Q: The target is phosphoribosylglycinamide formyltransferase from Bacteroidota, an enzyme of purine synthesis, and the binder is a nanobody.

Target sequence, possibly a single domain: MATPMPRNIKVHLAIFASGGGSNAQQICSYFSHHPWIDISLIVTNNPNAGVLKVADAFGIPSCVLSKEKRSDKEYMFTLLKQHHVDYIILAGYLLLIPDWLIARFHNKILNIHPSLLPKYGGKGMYGHHVHQAVYDHRDAISGMTIHVVNEEFDKGEILFQKSVAITEDMMPNDIASAVLRLEHRFYSEVIEKYITSHQ

Starting nanobody: QVQLVESGGGLVQAGGSLRLSCTASGRTSSIKTMAWFRQAPGKEREFLATVRWSGGTTYYMDSVKGRFTISRDKGKNTVYLQMDSLKPEDTAVYYCTAVGYRRPTDKYWGQGTQVTVSS

The predicted pose of the binder on its target:
């Protein structure tokens, strides 16, 4: 489950998500009994996001941010401070992270992308669009990338990549499922290892 | 401190059912959520399901959704796992867990109860 750490310091993560939150679900379950890492806040831009049910079931505070509020630097810093947030974990969050938030959380914002970056990265390449592109190009391999967030789409330091073979009979939904299994398998472990190495 | 004691494990044939119980004692007023994990021989512990103590909202992993049901009885400080349509792959030690209100010591584990599903 969790790797023991000989510290009394608690590290708090916020999860940012826009949709159903399947990666958020895996992260919440992975850290739910972790001795010193805790998920203290779930943030979404979508009042109908499925991740809100995940937050409720795990007893994690959640916040739905309007465009006005997520653009408000002082509001966001106050919110994140109130929840003691040390790291921001992006899990299907479809909006850009403002430069002032990246600066405040320098090297403390992690993201997962459903391709082997730099391939299929950049603006507009998210979710099913990536898997459709893999299918359309008949790539023999796909995968996922976990990286640190900076000011440019998907170009921060790569922390981890894992590939999966794509067979000729796989449709875009099959590719998506194969990549998602990699995401669920590895994201939480990489998050834990990154945080542990930076404490 | 909260103590958790599981019961209801045992040997069952494939396709059968078992109901696990876990009773919390001690400082139980601070419980936020309760959950079930399992660990099969040679494998890592696997999260199964959780329930929010006050509101009853539940979440299930896909591997057990539709076959397992988590529930709670606040009056008895007890959480249950009803396991139906059991498969040999469900053979494991099952652990009850509780999470309290955000203190380093607010995460508790029971001793575990063995479930063995024979073909």
């Amino acid at each position: 489950m969790a790797t023991p750490m000989p510290r009394n310091i608690k590290v708090h993560l916020a999860i940012f998500a826009s949709g159903g939150g399947s990666n958020a679900q895996q992260i919440c379950s992975y850290f739910s009994h972790h001795p010193w890492i805790d998920i203290s806040l779930i943030v979404t831009n979508n009042p109908n996001a499925g991740v809100l049910k995940v937050a409720d079931a795990f007893g994690i505070p959640s916040c739905v941010l309007s465009k006005e509020k997520r653009s408000d630097k002082e509001y966001m810093f106050t919110l994140l401070k109130q929840h003691h947030v040390d790291y921001i974990i992006l899990a299907g969050y479809l909006l850009l992270i403002p430069d002032w938030l990246i600066a405040r959380f320098h090297n403390k914002i992690l993201n997962i992308h459903p391709s082997l970056l730099p391939k299929y990265g950049g603006k507009g390449m998210y979710g099913h669009h990536v898997h459709q592109a893999v299918y359309d190009h008949r790539d023999a391999i796909s995968g996922m990338t976990i990286h640190v967030v900076n000011e440019e789409f998907d170009k921060g330091e790569i922390l981890f990549q894992k590939s999966v073979a794509i067979t000729e009979d796989m449709m875009p939904n099959d590719i998506a499922s194969a990549v998602l299994r990699l995401e669920h398998r590895f994201y939480s472990e990489v998050i834990e290892k990154y945080i542990t190495s930076h404490q | 401190q909260v103590q958790l004691v599981e019961s209801g494990g045992g040997l069952v044939q494939a396709g059968g059912s078992l109901r696990l119980s876990c009773t919390a004692s001690g400082r139980t007023s601070s419980i936020k959520t309760m959950a079930w994990f399992r660990q099969a021989p040679g494998k890592e512990r696997e999260f199964l399901a959780t329930v929010r103590w006050s509101g009853g909202t539940t979440y299930y992993m896909d591997s057990v959704k539709g076959r397992f049901t988590i529930s709670r009885d606040k009056g008895k400080n007890t959480v249950y796992l009803q396991m139906d349509s059991l498969k040999p792959e469900d053979t494991a030690v099952y652990y009850c867990t509780a999470v309290g209100y955000r203190r380093p010591t607010d995460k508790y584990w029971g001793q575990g109860t063995q479930v063995t599903v024979s073909s």

Where is the site?

A: It spans the target's helical residues from Q25 to S32 and from K53 to F58, plus neighbouring loop and strand residues, including H33, H34 and G59. Numbering is sequential along each chain and follows no antibody scheme. All structures and binding outcomes here are computed, and none has been measured.

Q: Would R52K in the binder be preferred over the starting design?

A: No, the start is predicted to bind better. R52, in CDR2, forms a salt bridge with target D56, hydrogen-bonds to its backbone and touches A57 and G59. Lysine keeps the charge but yields no reliable pose, so charge alone seems insufficient.

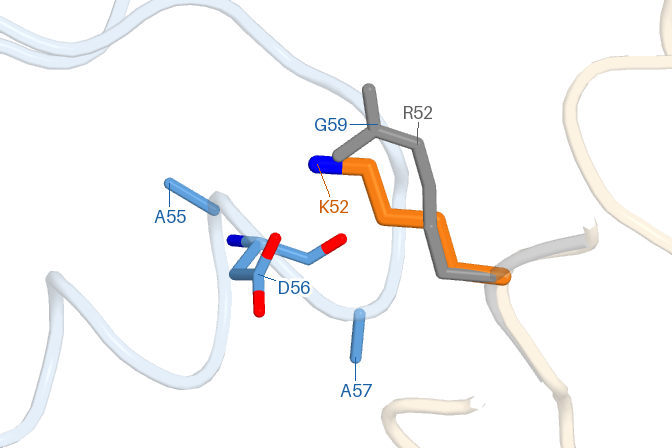
R52K overlaid on the earlier pose near target D56, A57 and G59, with the old side chain gray, the new one orange and target residues blue. Dashes in these pictures mark polar contacts in a single prediction; some don't hold up in repeat predictions, and the text doesn't count them.

Q: Does Y59F/R102F/K107R outperform the current lead?

A: No, it is predicted to underperform, with no dependable placement. In the lead, CDR2's Y59 hydrogen-bonds to target Q25, which a phenylalanine side chain cannot do. In CDR3, R102 has no consistent contact, while K107 bonds to the backbone of target H34 and I37. The blame cannot be divided.

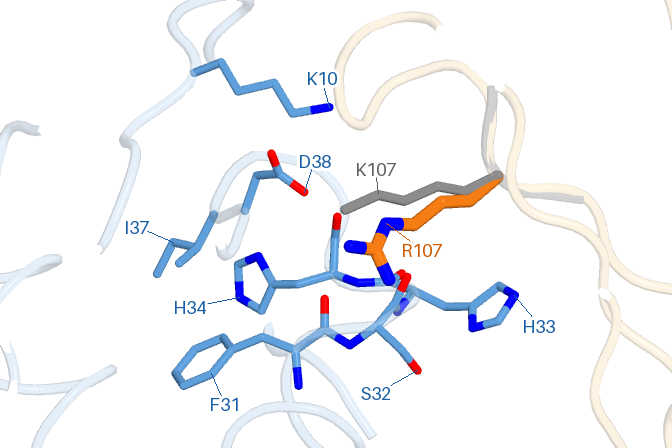
K107R overlaid on the earlier pose near target S32, H33, H34 and I37.

Q: Is Y59K an upgrade or a downgrade?

A: A predicted downgrade, with an uncertain pose. The tyrosine rests against target Q25 and F58, and a charged lysine may suit that partly nonpolar surface poorly.

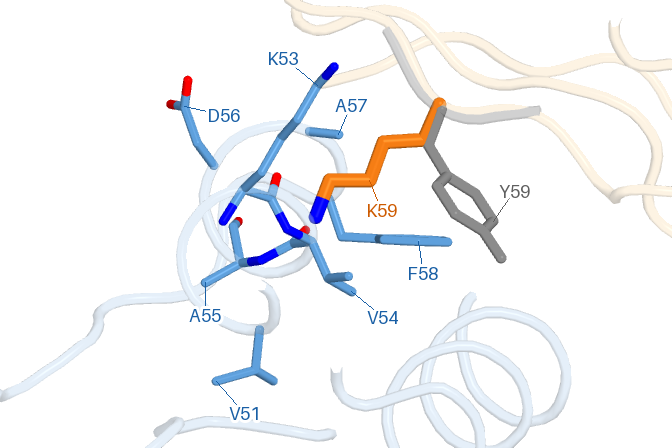
Y59K overlaid on the earlier pose near target V54, A57 and F58.

Q: With R52K/V99T/R102Y, would the complex be more or less stable?

A: Less stable, as modelled, and no clear pose emerges. CDR3's V99 lies against target H33, and threonine makes that position more polar. R52K is already unfavorable alone, so this says little about the other substitutions.

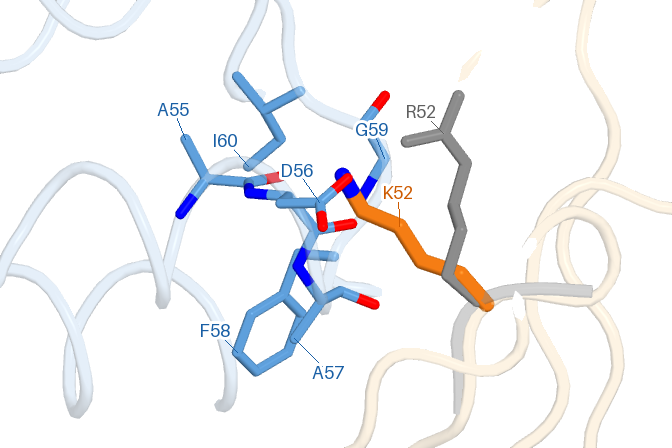
R52K overlaid on the earlier pose beside target D56, A57 and G59.

Q: Is R103G predicted to bind more strongly?

A: Yes, it appears to, and it becomes the current lead. CDR3's R103 only grazes target K10. Glycine makes no lasting contact, but neighbouring P104 now settles against K10. Removing a positive charge near that lysine, or freeing the loop, may explain the gain.

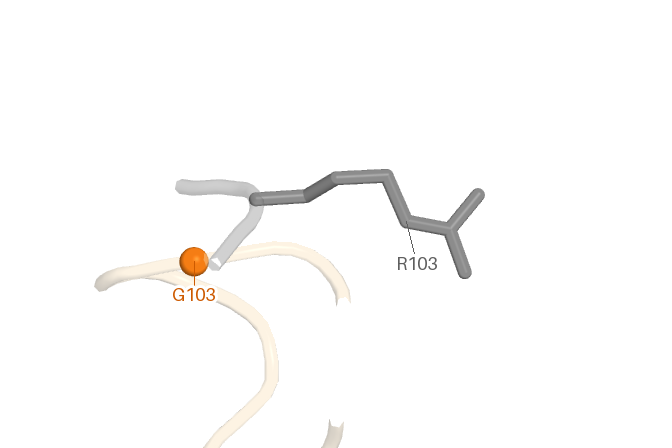
R103G, with no target residue close enough to draw.

Q: Would T57Y be preferred over this lead?

A: No, the lead is predicted to bind far better. CDR2's T57 hydrogen-bonds to target D56 and sits against K53 and A57. Tyrosine gives no trustworthy pose, perhaps because its ring carries the hydroxyl too far out.

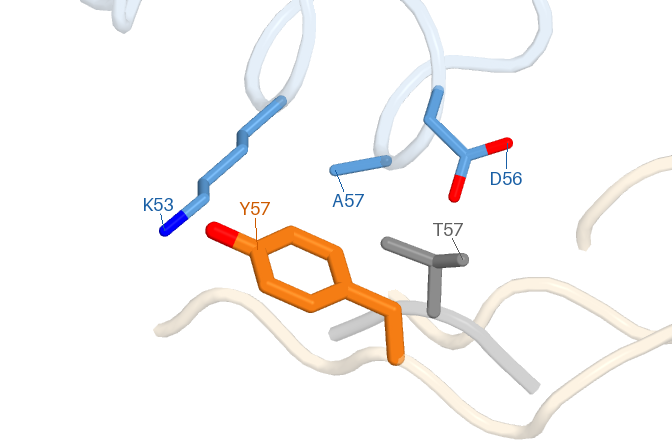
T57Y beside target K53, D56 and A57.

Q: Does R52T outperform the current lead?

A: No, it is predicted to underperform badly, with no settled pose. Threonine cannot form arginine's salt bridge with target D56 and may be too short to reach that residue's backbone.

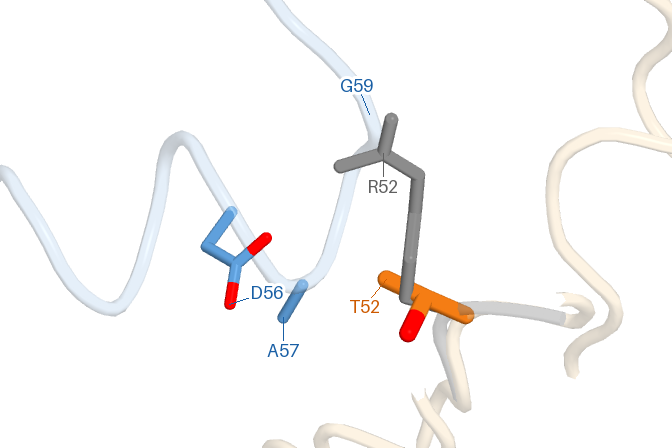
R52T overlaid on the earlier pose near target D56, A57 and G59.

Q: Is K32V an upgrade or a downgrade?

A: A large predicted downgrade, and the placement becomes unreliable. CDR1's K32 touches target G59 and hydrogen-bonds to its backbone. Valine has neither the reach nor a side-chain donor, which probably matters.

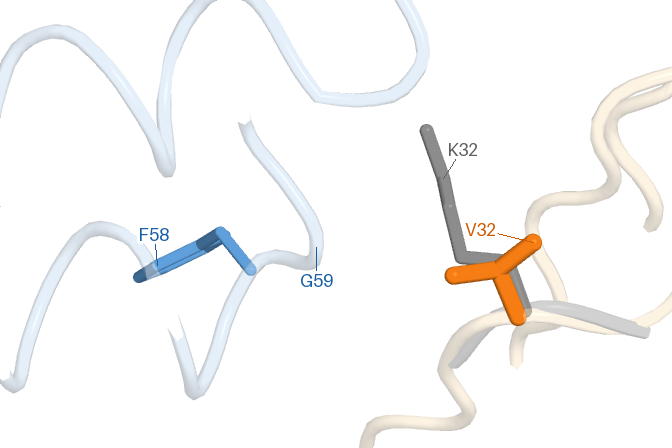
K32V overlaid on the earlier pose near target F58 and G59.

Q: Would Y59L make the complex more or less stable?

A: Much more stable in the prediction, so it joins R103G in the current lead. The tyrosine by now touches target Q25 and V54, and leucine keeps both while adding A57 and F58. In the binder's framework, the Y60 backbone gains a hydrogen bond to Q25, and M61 meets Q25 and S29. The smaller hydrophobic side chain seems to let this stretch sit closer.

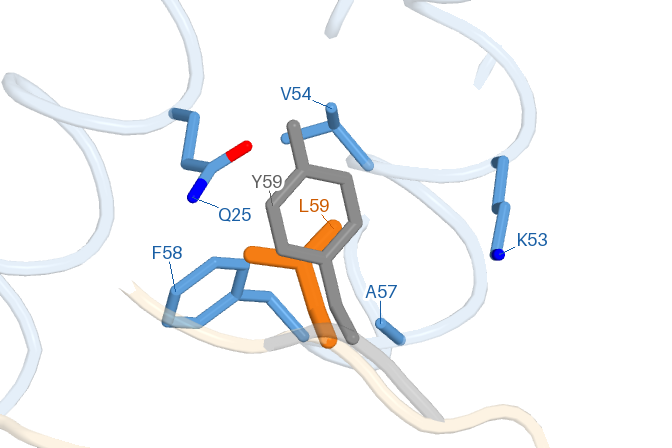
Y59L among target Q25, V54, A57 and F58.

Q: Is A98I predicted to bind more strongly?

A: No, it appears to bind far more weakly. CDR3's A98 just brushes target H33. I98 gains a backbone hydrogen bond there, and binder W109 reaches target M1. However, binder K107 loses its bond to the H34 backbone and M61 leaves S29, suggesting that the bulk shifts the fit.

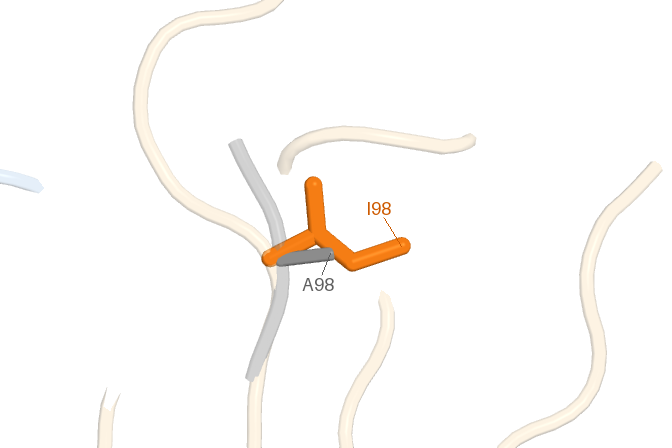
A98I, with no target residue near enough to show.

Q: Would L59D be preferred over the current lead?

A: No, the lead is predicted to bind far better. Aspartate finds no convincing pose, probably because it puts a charge against target V54, A57 and F58, where leucine offers a hydrocarbon surface.

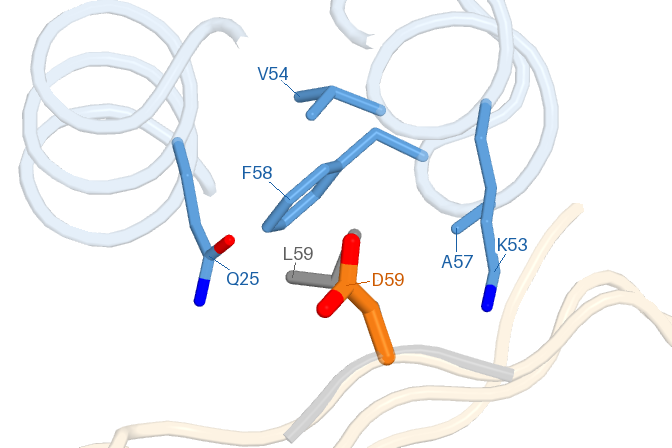
L59D overlaid on the earlier pose near target Q25, V54, A57 and F58.

Q: Does R52I/L59Y/A98S outperform the current lead?

A: No, it is predicted to fall far short, without a reliable pose. It removes arginine's bonds to target D56, undoes the favorable leucine and adds a hydroxyl near target H33. Their separate costs are unknown.

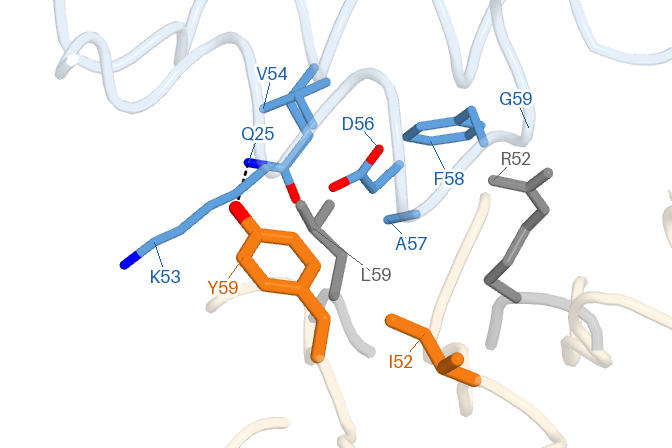
L59Y and R52I near target Q25, V54, D56 and F58.

Q: Is L59P an upgrade or a downgrade?

A: A steep predicted downgrade, with the pose in doubt. Proline probably cannot span leucine's contacts from target Q25 to F58, and it may distort the binder's backbone.

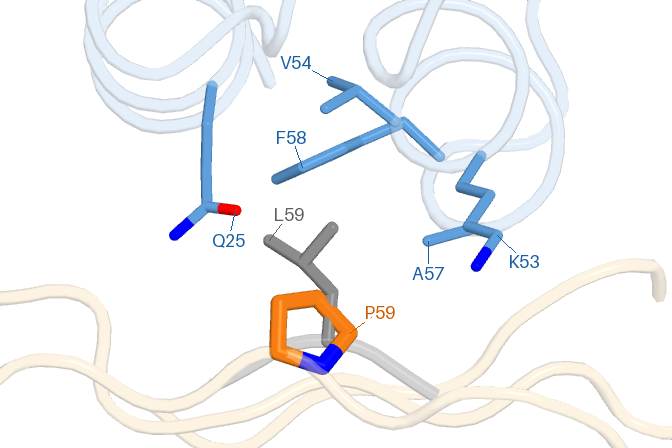
L59P near target Q25, V54, A57 and F58.

Q: Would T33A make the complex more or less stable?

A: Much less stable, as computed. CDR1's T33 presses on target F58, whereas alanine only skims A57 and F58. Binder T97 also loses its hydrogen bond to H33, and M61 its contact with S29, so the lost bulk may loosen the wider fit.

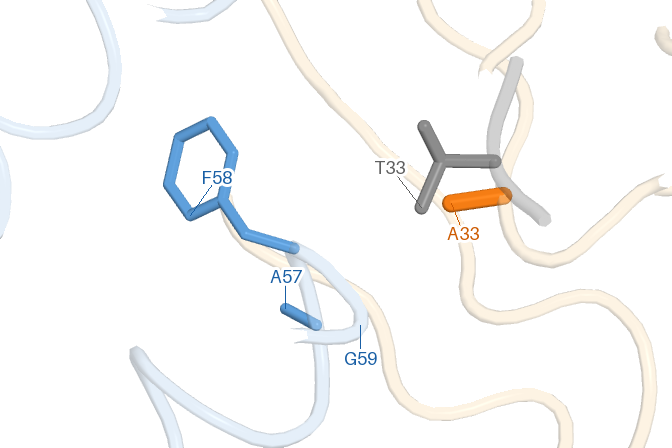
T33A beside target A57, F58 and G59.

Q: Is T57I predicted to bind more strongly?

A: No, it appears to bind much more weakly. Isoleucine still touches target K53, D56 and A57, but the hydrogen bond to D56 disappears, and binder R52 no longer rests against that residue. Together with T57Y, this suggests a need for a short side chain with a hydroxyl.

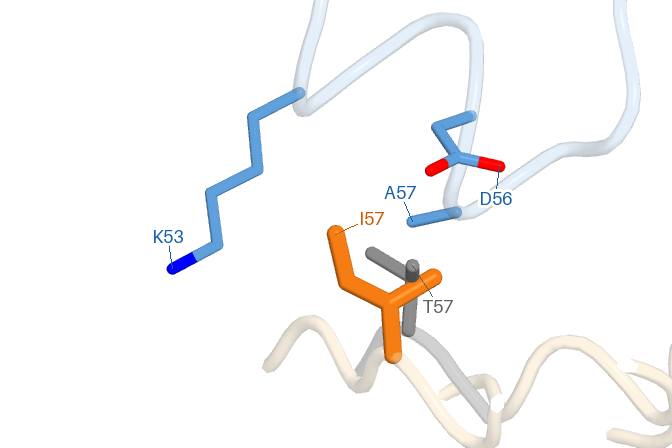
T57I against target K53, D56 and A57.

Q: Would T58S be preferred over the current lead?

A: No, neither is predicted to bind better, and the lead stays. Both side chains at this CDR2 position make only glancing contact with target K53 and A57, so the methyl group seems dispensable.

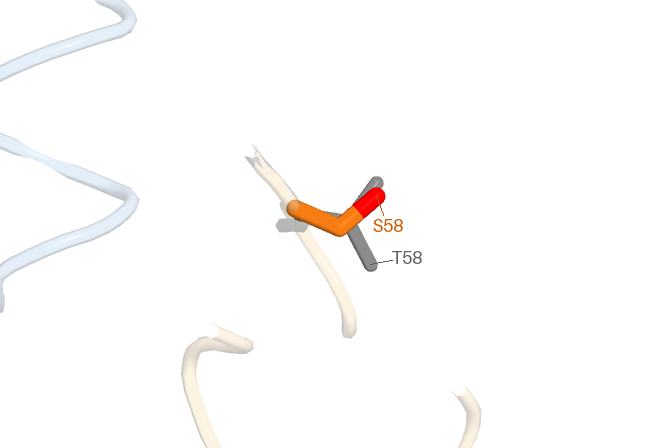
T58S, with no target residue within drawing range.

Q: Does T33Q/L59G/P104Y outperform the current lead?

A: No, it is predicted to do far worse, and no firm pose emerges. It alters the contacts with target F58 and K10 and strips away leucine's side chain. That removal is a plausible cause, but no substitution is isolated.

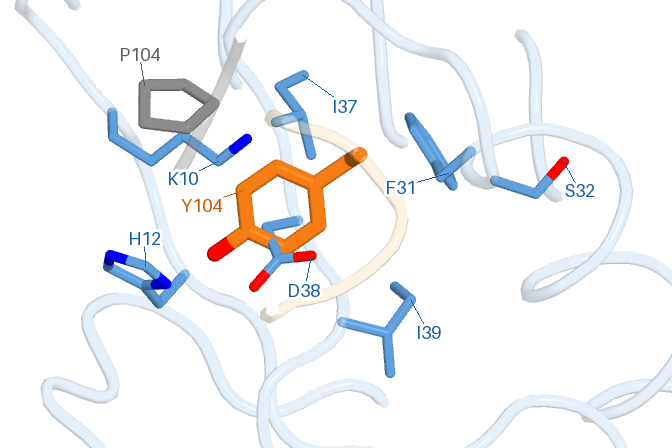
P104Y overlaid on the earlier pose near target K10, I37 and D38.

Q: Is T50I/R52N/P104L an upgrade or a downgrade?

A: A predicted upgrade, and it becomes the current lead. CDR2's I50 keeps threonine's contacts with target A57 and F58, using a more hydrophobic side chain. N52 gives up the salt bridge and the G59 contact but retains the bond to the D56 backbone. L104 extends proline's K10 contact to W36 and D38. Elsewhere, binder L59 gains K53, while M61 leaves S29 and T97 loses its hydrogen bond to H33. No single substitution can take the credit, but the salt bridge is evidently not essential in this combination.

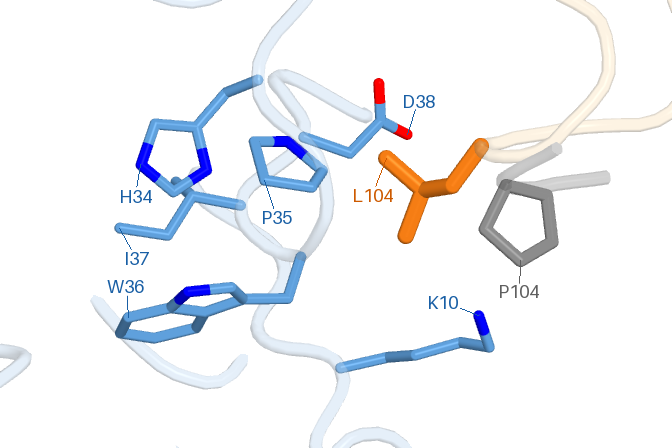
P104L beside target K10, W36 and D38.

Q: Which design is best overall?

A: The one carrying T50I/R52N/Y59L/R103G/P104L. It is predicted to bind far better than the start, with a confidently modelled interface.

Its sequence: QVQLVESGGGLVQAGGSLRLSCTASGRTSSIKTMAWFRQAPGKEREFLAIVNWSGGTTLYMDSVKGRFTISRDKGKNTVYLQMDSLKPEDTAVYYCTAVGYRGLTDKYWGQGTQVTVSS

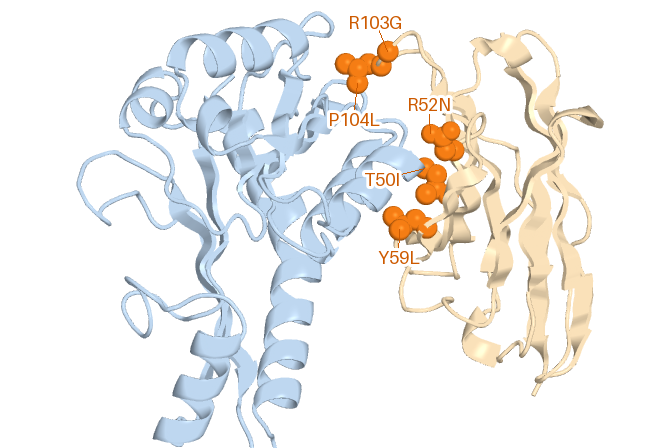
The whole final complex, with the target pale blue, the binder pale orange and side chains that differ from the start as orange spheres.

Q: What does this target want from a binder?

A: The predictions favor hydrophobic cover over target V54, A57 and F58, above all leucine at binder position 59, with T33, F47 and I50 alongside. Around that patch they favor well-placed hydrogen bonds: binder K32 to the G59 backbone, T57 to D56, and arginine or, in the final combination, asparagine at 52 to the D56 backbone.

Target H33 is covered by binder F37, T97, V99, K107 and W109, though none is varied alone. Near target K10, glycine is favored over arginine at binder 103, and leucine at 104 fits as part of the final combination.

The predictions argue against charge or proline at binder 59, lysine or threonine at 52, tyrosine or isoleucine at 57, shortening K32 or T33, and extra bulk at 98.